The target is a deazaflavin-dependent nitroreductase from Nocardia asteroides, or possibly one domain of it: MSANQSKNSHGGFSRWMQHRMNARMNRKIRGGNGTFMGMDVLILNTVGRRSGAPRQTPISWFPGDDGTYLLVASGGKNGHPDWHLNLMGHPEQATIELPGEAPRPVTPRVLTGAERATAWESITSAQPRYGKYQAKSEHEYAVVSLSAR

The starting binder is a 125-residue nanobody: QVQLQESGGGLVQAGGSLRLSCAASGRTSSIFIMGWFRKAPGKEREFVAAILLSFDDIYYADSVKGRFAFSRDNAKNTVYLQMNSLKPEDTAVYYCVAITFLPSFTIREEDFDYWGQGTQVTVSS

In silico complex, binder last:
Amino acid sequence: MSANQSKNSHGGFSRWMQHRMNARMNRKIRGGNGTFMGMDVLILNTVGRRSGAPRQTPISWFPGDDGTYLLVASGGKNGHPDWHLNLMGHPEQATIELPGEAPRPVTPRVLTGAERATAWESITSAQPRYGKYQAKSEHEYAVVSLSAR
Amino acid sequence: QVQLQESGGGLVQAGGSLRLSCAASGRTSSIFIMGWFRKAPGKEREFVAAILLSFDDIYYADSVKGRFAFSRDNAKNTVYLQMNSLKPEDTAVYYCVAITFLPSFTIREEDFDYWGQGTQVTVSS
């Protein structure tokens, strides 16, 4: 278990930068700008796993089967970004905002086995940089499918 | 791939100033964040300053705010760190750093995927 030491060494810096970044990106997405540096982006709305407080996280997404949205849980401590934990802790309260659109409820599902493998190949074919990022991580990134409700 | 080249380190008396430079080359259009970290003997690496290039937002660690000034030259793909009112505790190796891929917009120290070689700054009392 490394959670306590990791939190202390990254908490202030990551939180500081992340708050500023998220606010800027969320304003762009709500204004109708859904592309950033060649990636499609949406806002994922969750509630904090422990606090219940609202969280609004800009996230890159990829098209999945049957009109679903695929998210990659990368960039978090030990491969577990807060948005992923919050999403799975209170999945019934999850919504997404596509560029310029009102929030839509979604149902998340973590992909496993062959389904995950197929999705990962599609994602890395579209954005090879995910493969590079995964190679630097000690944890396999979760792939989460969001289905509109 | 991105290469980062620091310059401008050296020895200076307390109260003095130095200006660090970092030139980026290679696939520089993919750089999302540039910044500086430092490592002092017996201490953990610590964040100093960074810029979010798409927004021109500049962030400073509390320990340097008001004394250090971060800037950039867009035409040269170069960032600068003007270090004023230097103290012996600013003695460290200073690393230029960059993030070129941030798919979930969650930022941690390990998300800086490019690091320069480092430049030594020594502040004597």

The site spans a helix carrying the target's Phe13, Trp16, Met17, Arg20, Met21, Arg24 and Met25, loops bearing Phe36, Met37, Ser74 and Gly75, a strand with Pro58 and Ile59, and another helix with Arg129, Tyr130 and Tyr133. All three of the nanobody's binding loops (CDRs) reach it. Residues are numbered sequentially along each chain, without an antibody numbering scheme.

All structures and binding outcomes here are computed, and none has been tested by experiment. Each trial makes substitutions in the baseline, the best nanobody so far.

## Trial 1

F32K in CDR1 and D57I in CDR2 give a large predicted loss. In the baseline, Phe32 rests against the target's Met21, Phe36 and Met37, while Asp57 forms salt bridges with its Arg20 and Arg24. The variant has no reliable modelled pose. Putting charge into a greasy patch and removing it beside arginines could both be costly.

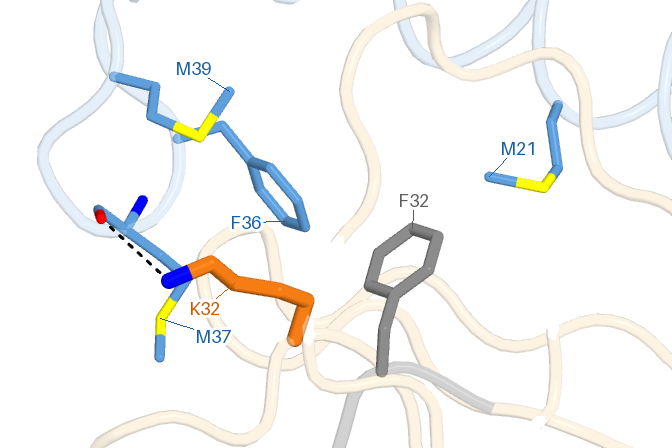
F32K near Met21, Phe36 and Met37, with the old side chain gray, the new one orange and target residues blue. Only one of the repeated predictions is pictured each time, with dashes for its possible hydrogen bonds; the description keeps to bonds found in a majority of the models.

## Trial 2

With F101L and R108G in CDR3, the nanobody is predicted to bind worse. Phe101 lies against the target's Met39, Arg129, Tyr130 and Tyr133; leucine keeps only Tyr133 and adds Lys136. Glycine cannot replace Arg108's hydrogen bond to the target's Gly75 backbone. The pose shifts and the Asp57 salt bridge to the target's Arg20 opens, so the cost may be distributed.

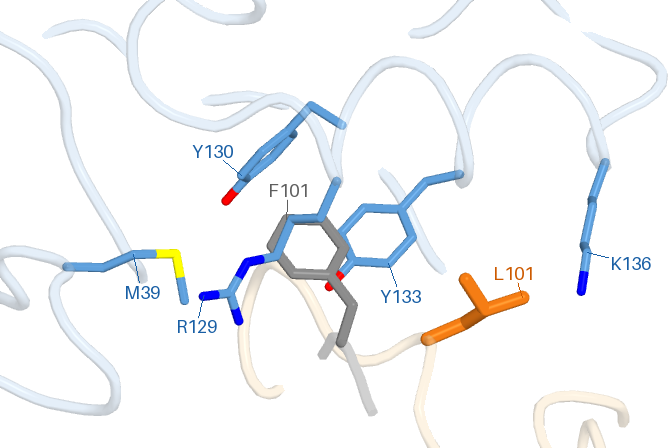
F101L beside the target's Met39, Arg129, Tyr130, Tyr133 and Lys136.

## Trial 3

Pairing F32K with I107R in CDR3 is predicted to impair binding severely. Ile107 sits on the target's Phe13, Met17 and Met21, so both substitutions bring positive charge to hydrophobic surfaces. That plausibly explains why no dependable pose emerges.

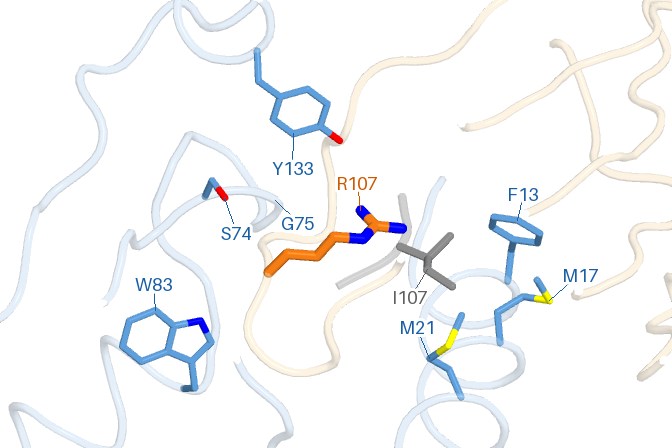
I107R overlaid on the baseline pose, near the target's Phe13, Met17 and Met21.

## Trial 4

Y59I in CDR2 and F105Y in CDR3 leave predicted binding about the same, and the baseline stays. The nanobody's Ile59 retains tyrosine's contact with the target's Trp16 and adds Met17 and Arg20. Tyr105 keeps the target's Met25, Pro58 and Ile59 but lets go of Met21 and Phe36. These changes may offset each other.

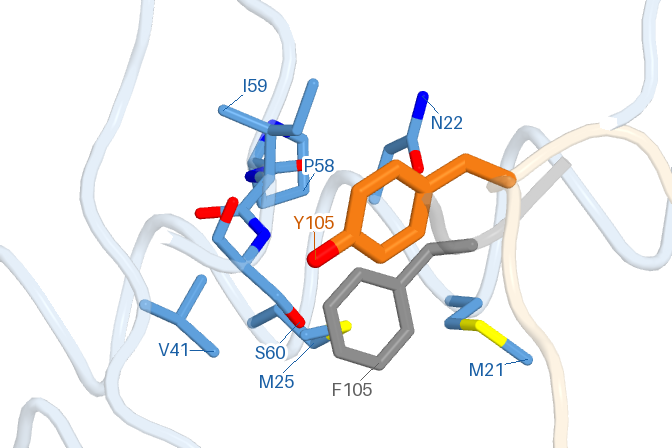
F105Y among the target's Met21, Met25, Pro58 and Ile59.

## Trial 5

F32Y with L102P in CDR3 makes the nanobody less likely to bind, by the model. Tyr32 keeps phenylalanine's partners, and position 102 only grazes the target before and after, so local contacts explain little. Proline may reshape the loop: the pose moves, and Thr100 loses its hydrogen bond to the target's Arg129.

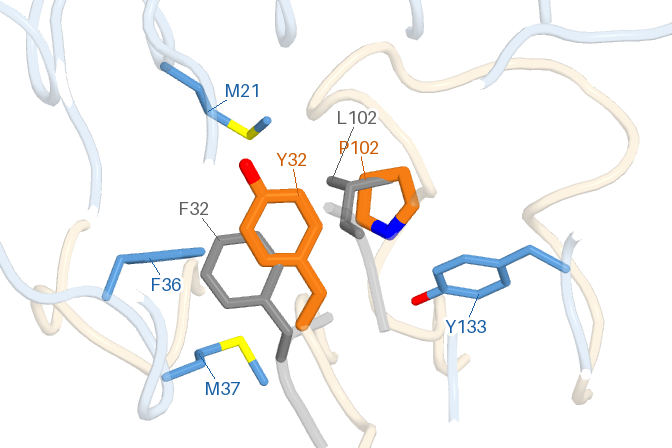
F32Y and L102P with the target's Met21, Phe36, Met37 and Tyr133.

## Trial 6

A large predicted loss follows Y59R and R108L, and the model finds no convincing pose. Arginine replaces a ring lying on the target's Trp16, perhaps bringing like charge near its Arg20. Leucine, meanwhile, cannot donate Arg108's hydrogen bond to the target's Gly75. Either could be responsible.

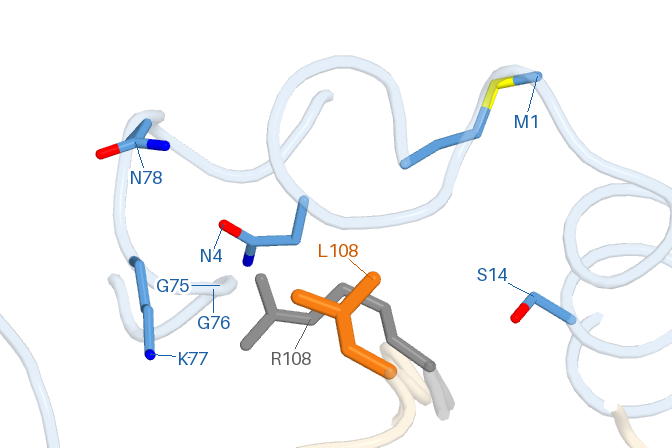
R108L beside the target's Gly75, Gly76 and Lys77.

## Trial 7

The variant carrying F55S in CDR2 and E109G in CDR3 is predicted to bind far worse, with no trustworthy pose. Phe55 covers the target's Met21, Arg24 and Met25, a surface serine is too small to span. Glu109 merely brushes the target's His10, making the missing ring the likelier cause.

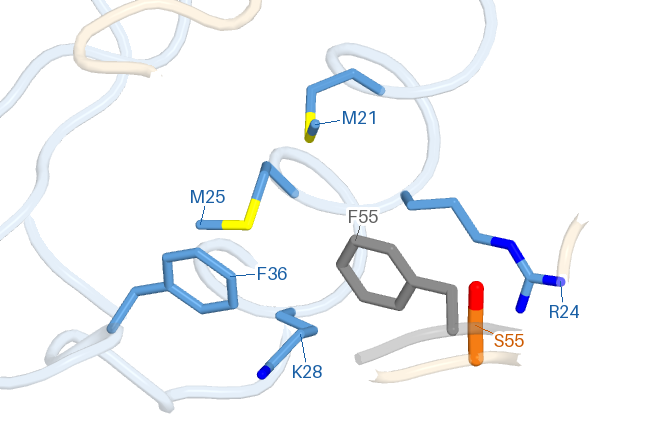
F55S overlaid on the baseline pose, near the target's Met21, Arg24 and Met25.

## Trial 8

T106S and I107F in CDR3 bring a predicted gain, and both enter the baseline. Thr106 only skims the target's Gln18, whereas Ser106 hydrogen-bonds to it, perhaps because the unbranched side chain orients its hydroxyl more freely. Phe107 keeps only the target's Met17 from isoleucine's contacts, and the hydrogen bonds from Arg108 and Asp111 to the target disappear. The contacts therefore explain the gain only partly.

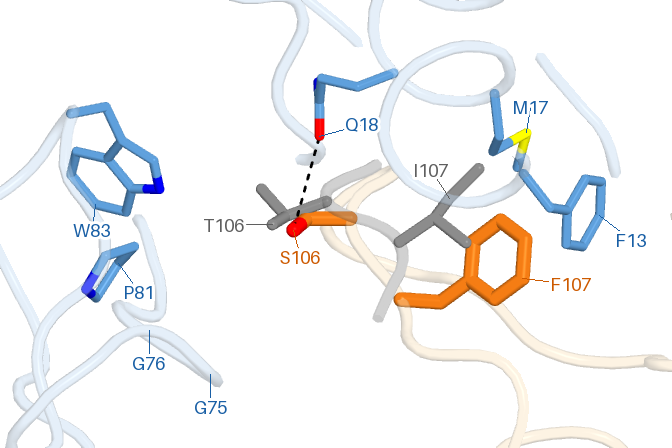
I107F and T106S near the target's Phe13, Met17 and Gln18.

## Trial 9

F32V and L102F are predicted to impair binding. Val32 still touches the target's Phe36 and Met37 but no longer reaches Met21, while Phe102 stays as peripheral as leucine. This suggests that position 32 needs reach as well as hydrophobicity, although neither substitution is tested alone.

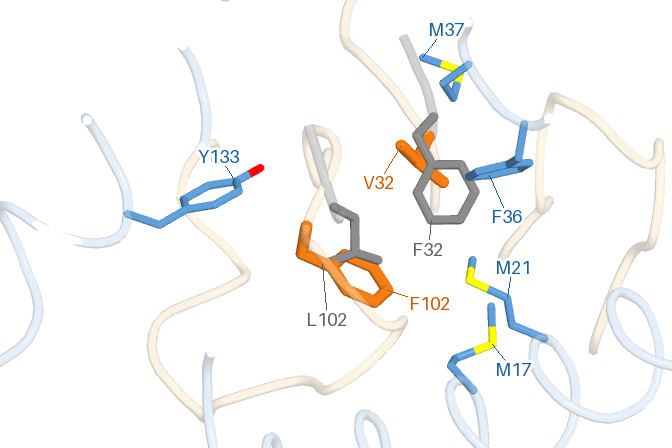
F32V and L102F with the target's Met21, Phe36, Met37 and Tyr133.

## Trial 10

By the model, T100N with F101L in CDR3 is less likely to bind. Asn100 loses threonine's faint contact with the target's Arg129. Leu101 leaves the target's Arg129 and Tyr130 for Phe36 and Met37, and its backbone hydrogen-bonds to Tyr133. Contacts are exchanged more than lost, so the cause is unclear.

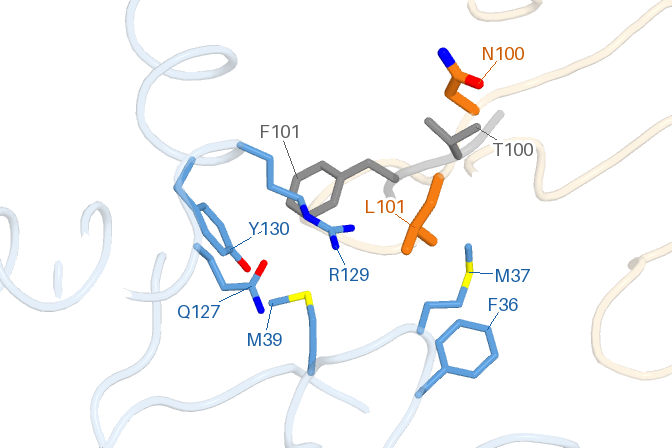
F101L and T100N near the target's Phe36, Met37, Arg129 and Tyr130.

## Trial 11

Combining S29I in CDR1 with F112Y in CDR3 produces a large predicted loss and no credible pose. Ser29 has only a glancing contact with the target's Met37, while Phe112 leans on its Phe13. An added hydroxyl may suit that nonpolar contact poorly, or Ile29 may disturb CDR1.

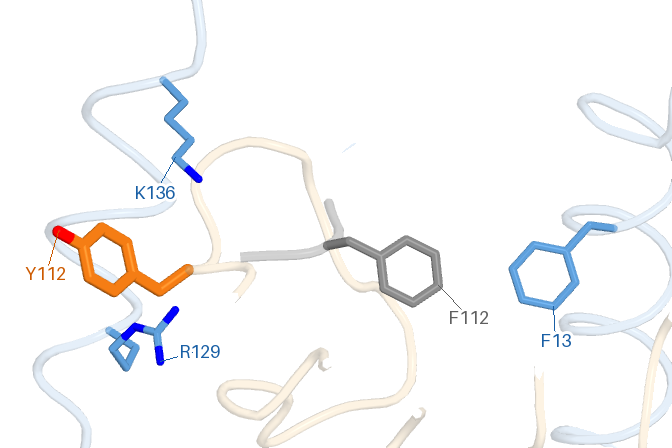
F112Y overlaid on the baseline pose, near the target's Phe13.

## Trial 12

P103V and F112S, both in CDR3, are predicted to impair binding greatly, leaving the pose unresolved. Pro103 touches the target's Tyr130, and its backbone hydrogen-bonds to Ser60. Valine may loosen this part of the loop, while serine removes the ring that meets the target's Phe13.

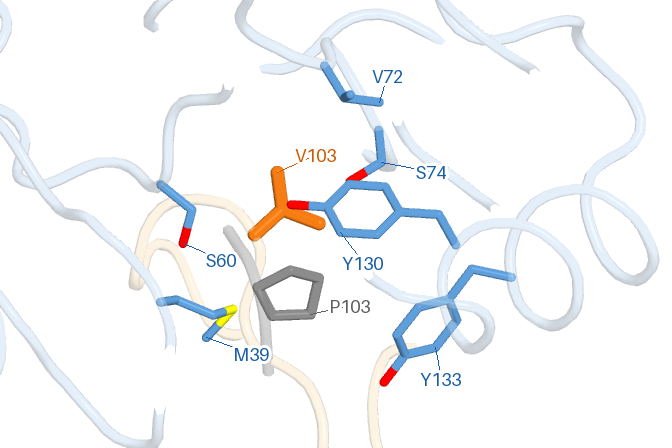
P103V beside the target's Ser60, Val72, Ser74 and Tyr130.

## Trial 13

With L52Y and I58L in CDR2, the nanobody is predicted to bind worse. Leu52 nestles against the target's Trp16, Met17 and Arg20, whereas tyrosine lies further along the helix, on Met21 and Met25. Position 58 loses a marginal touch on the target's Trp16. The larger ring may be what shifts the pose, pulling Phe32 off the target's Met21.

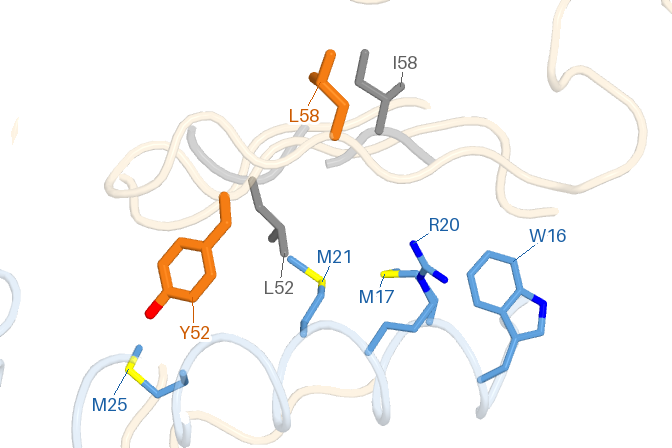
L52Y and I58L along the target's Trp16, Met17, Arg20, Met21 and Met25.

## Trial 14

S104D and E109G in CDR3 are predicted to improve binding, and this variant becomes the baseline. Ser104 hardly engages the target, but Asp104 contacts its Ile59 and hydrogen-bonds to the Ser74 backbone and Trp83. A carboxylate is well suited to accepting bonds from backbone and indole NH groups. Gly109 gives up a contact with the target's His10, so aspartate is the more plausible source of the gain. Tolerance of E109G here also strengthens the suspicion of F55S in trial 7.

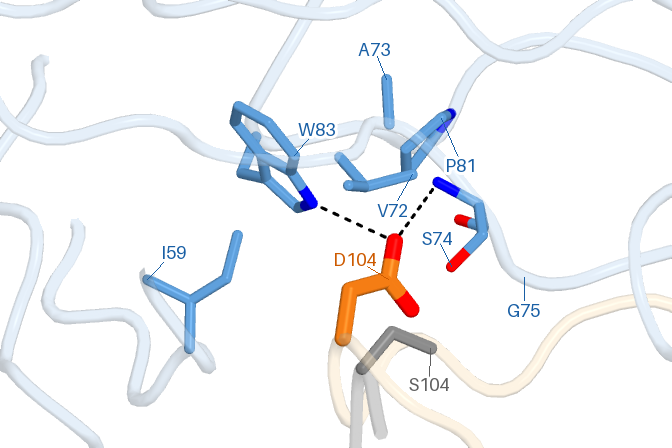
S104D among the target's Ile59, Ser74, Gly75 and Trp83.

## Trial 15

F101V and F107V make the nanobody more likely to bind, by the model, and both are carried forward. Val101 trades the target's Arg129 for Met37 while keeping Met39 and the backbone hydrogen bond to Tyr133. Val107 retains the target's Ser14, Met17 and a backbone bond to Gln18, and now also presses against Gln18. Compact side chains may let CDR3 settle, since Pro103 gains a backbone-to-backbone bond with the target's Ser60. Size alone is not the rule, as both Leu101 variants lost ground.

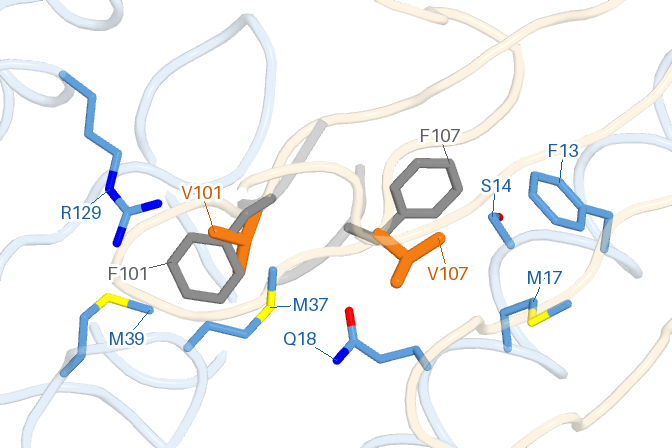
F101V and F107V with the target's Ser14, Met17, Gln18, Met37 and Met39.

## Trial 16

D104S with S106D gives a large predicted loss, with no reliable pose. Removing Asp104 takes the carboxylate out of a hydrogen-bond network with the target's Ser74, Gly75 and Trp83. Yet earlier baselines hold a pose with Ser104, so the new charge at 106, where serine now just brushes the target's Gln18, Gly75 and Gly76, may also matter.

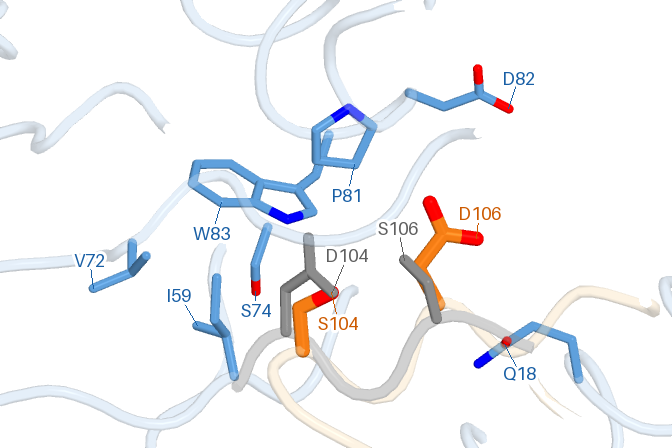
D104S and S106D near the target's Gln18, Ile59, Ser74 and Trp83.

## Trial 17

The nanobody is predicted to bind far worse with F55L and S106L, and no convincing pose is found. Phe55 now spans the target's Arg24, Met25 and Phe36, which leucine may cover less well than a flat ring. Leu106 also places a greasy group near the target's polar Gln18, so the cause stays uncertain.

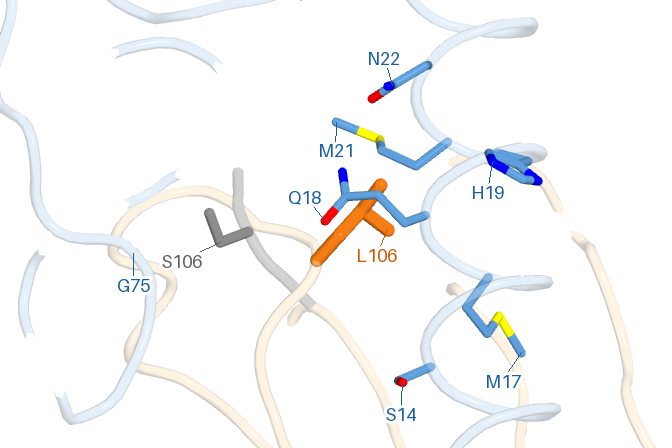
S106L overlaid on the baseline pose, near the target's Ser14, Gln18 and Gly75.

## Trial 18

P103I and S106Y bring no clear predicted change, so neither is kept. Ile103 gives up proline's contacts with the target's Val72 and Ser74, keeps Tyr130 and one bond to Ser60, and adds Met39, Gln127, Arg129 and Tyr133. Tyr106 lies against the target's Ser14, Gln18 and Gly76. The pose shifts, and losses such as Ser30's hydrogen bond to the target's Arg129 may cancel the new packing. Both positions can apparently accommodate more bulk.

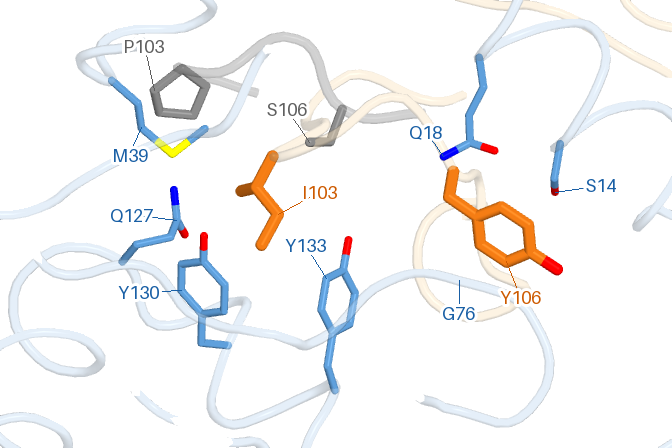
P103I and S106Y near the target's Ser14, Gln18, Met39 and Tyr130, with the old binder overlaid on the new pose.

## What the target wants

The best design overall comes from trial 15: QVQLQESGGGLVQAGGSLRLSCAASGRTSSIFIMGWFRKAPGKEREFVAAILLSFDDIYYADSVKGRFAFSRDNAKNTVYLQMNSLKPEDTAVYYCVAITVLPDFSVRGEDFDYWGQGTQVTVSS

It differs from the start by F101V, S104D, T106S, I107V and E109G. Its modelled interface is confident, and it is predicted to bind far better.

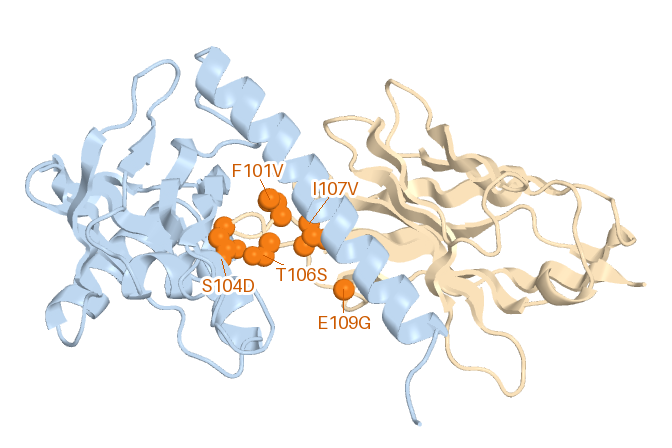
The final complex, with the target pale blue, the binder pale orange and side chains that differ from the start as orange spheres.

The predictions favor hydrophobic cover for the target's methionine-rich helix and neighboring Phe36, supplied by the nanobody's Phe32, Leu52, Phe55 and Phe105, with Phe112 against the target's Phe13. In CDR3 they favor compact valines at 101 and 107, a backbone at 103 that bonds to the target's Ser60, and a small serine at 106, though tyrosine is tolerated there alongside Ile103. Negative charge fits where partners await it: Asp57 opposite the target's Arg20 and Arg24, and Asp104 among its Ser74, Gly75 and Trp83.

The predictions disfavor positive charge at the nanobody's positions 32, 59 and 107, smaller side chains at 32 and 55, tyrosine at 52, leucine at 101, and replacing Phe112 with tyrosine or serine. Because every substitution is tried with a partner, each of these preferences remains an inference.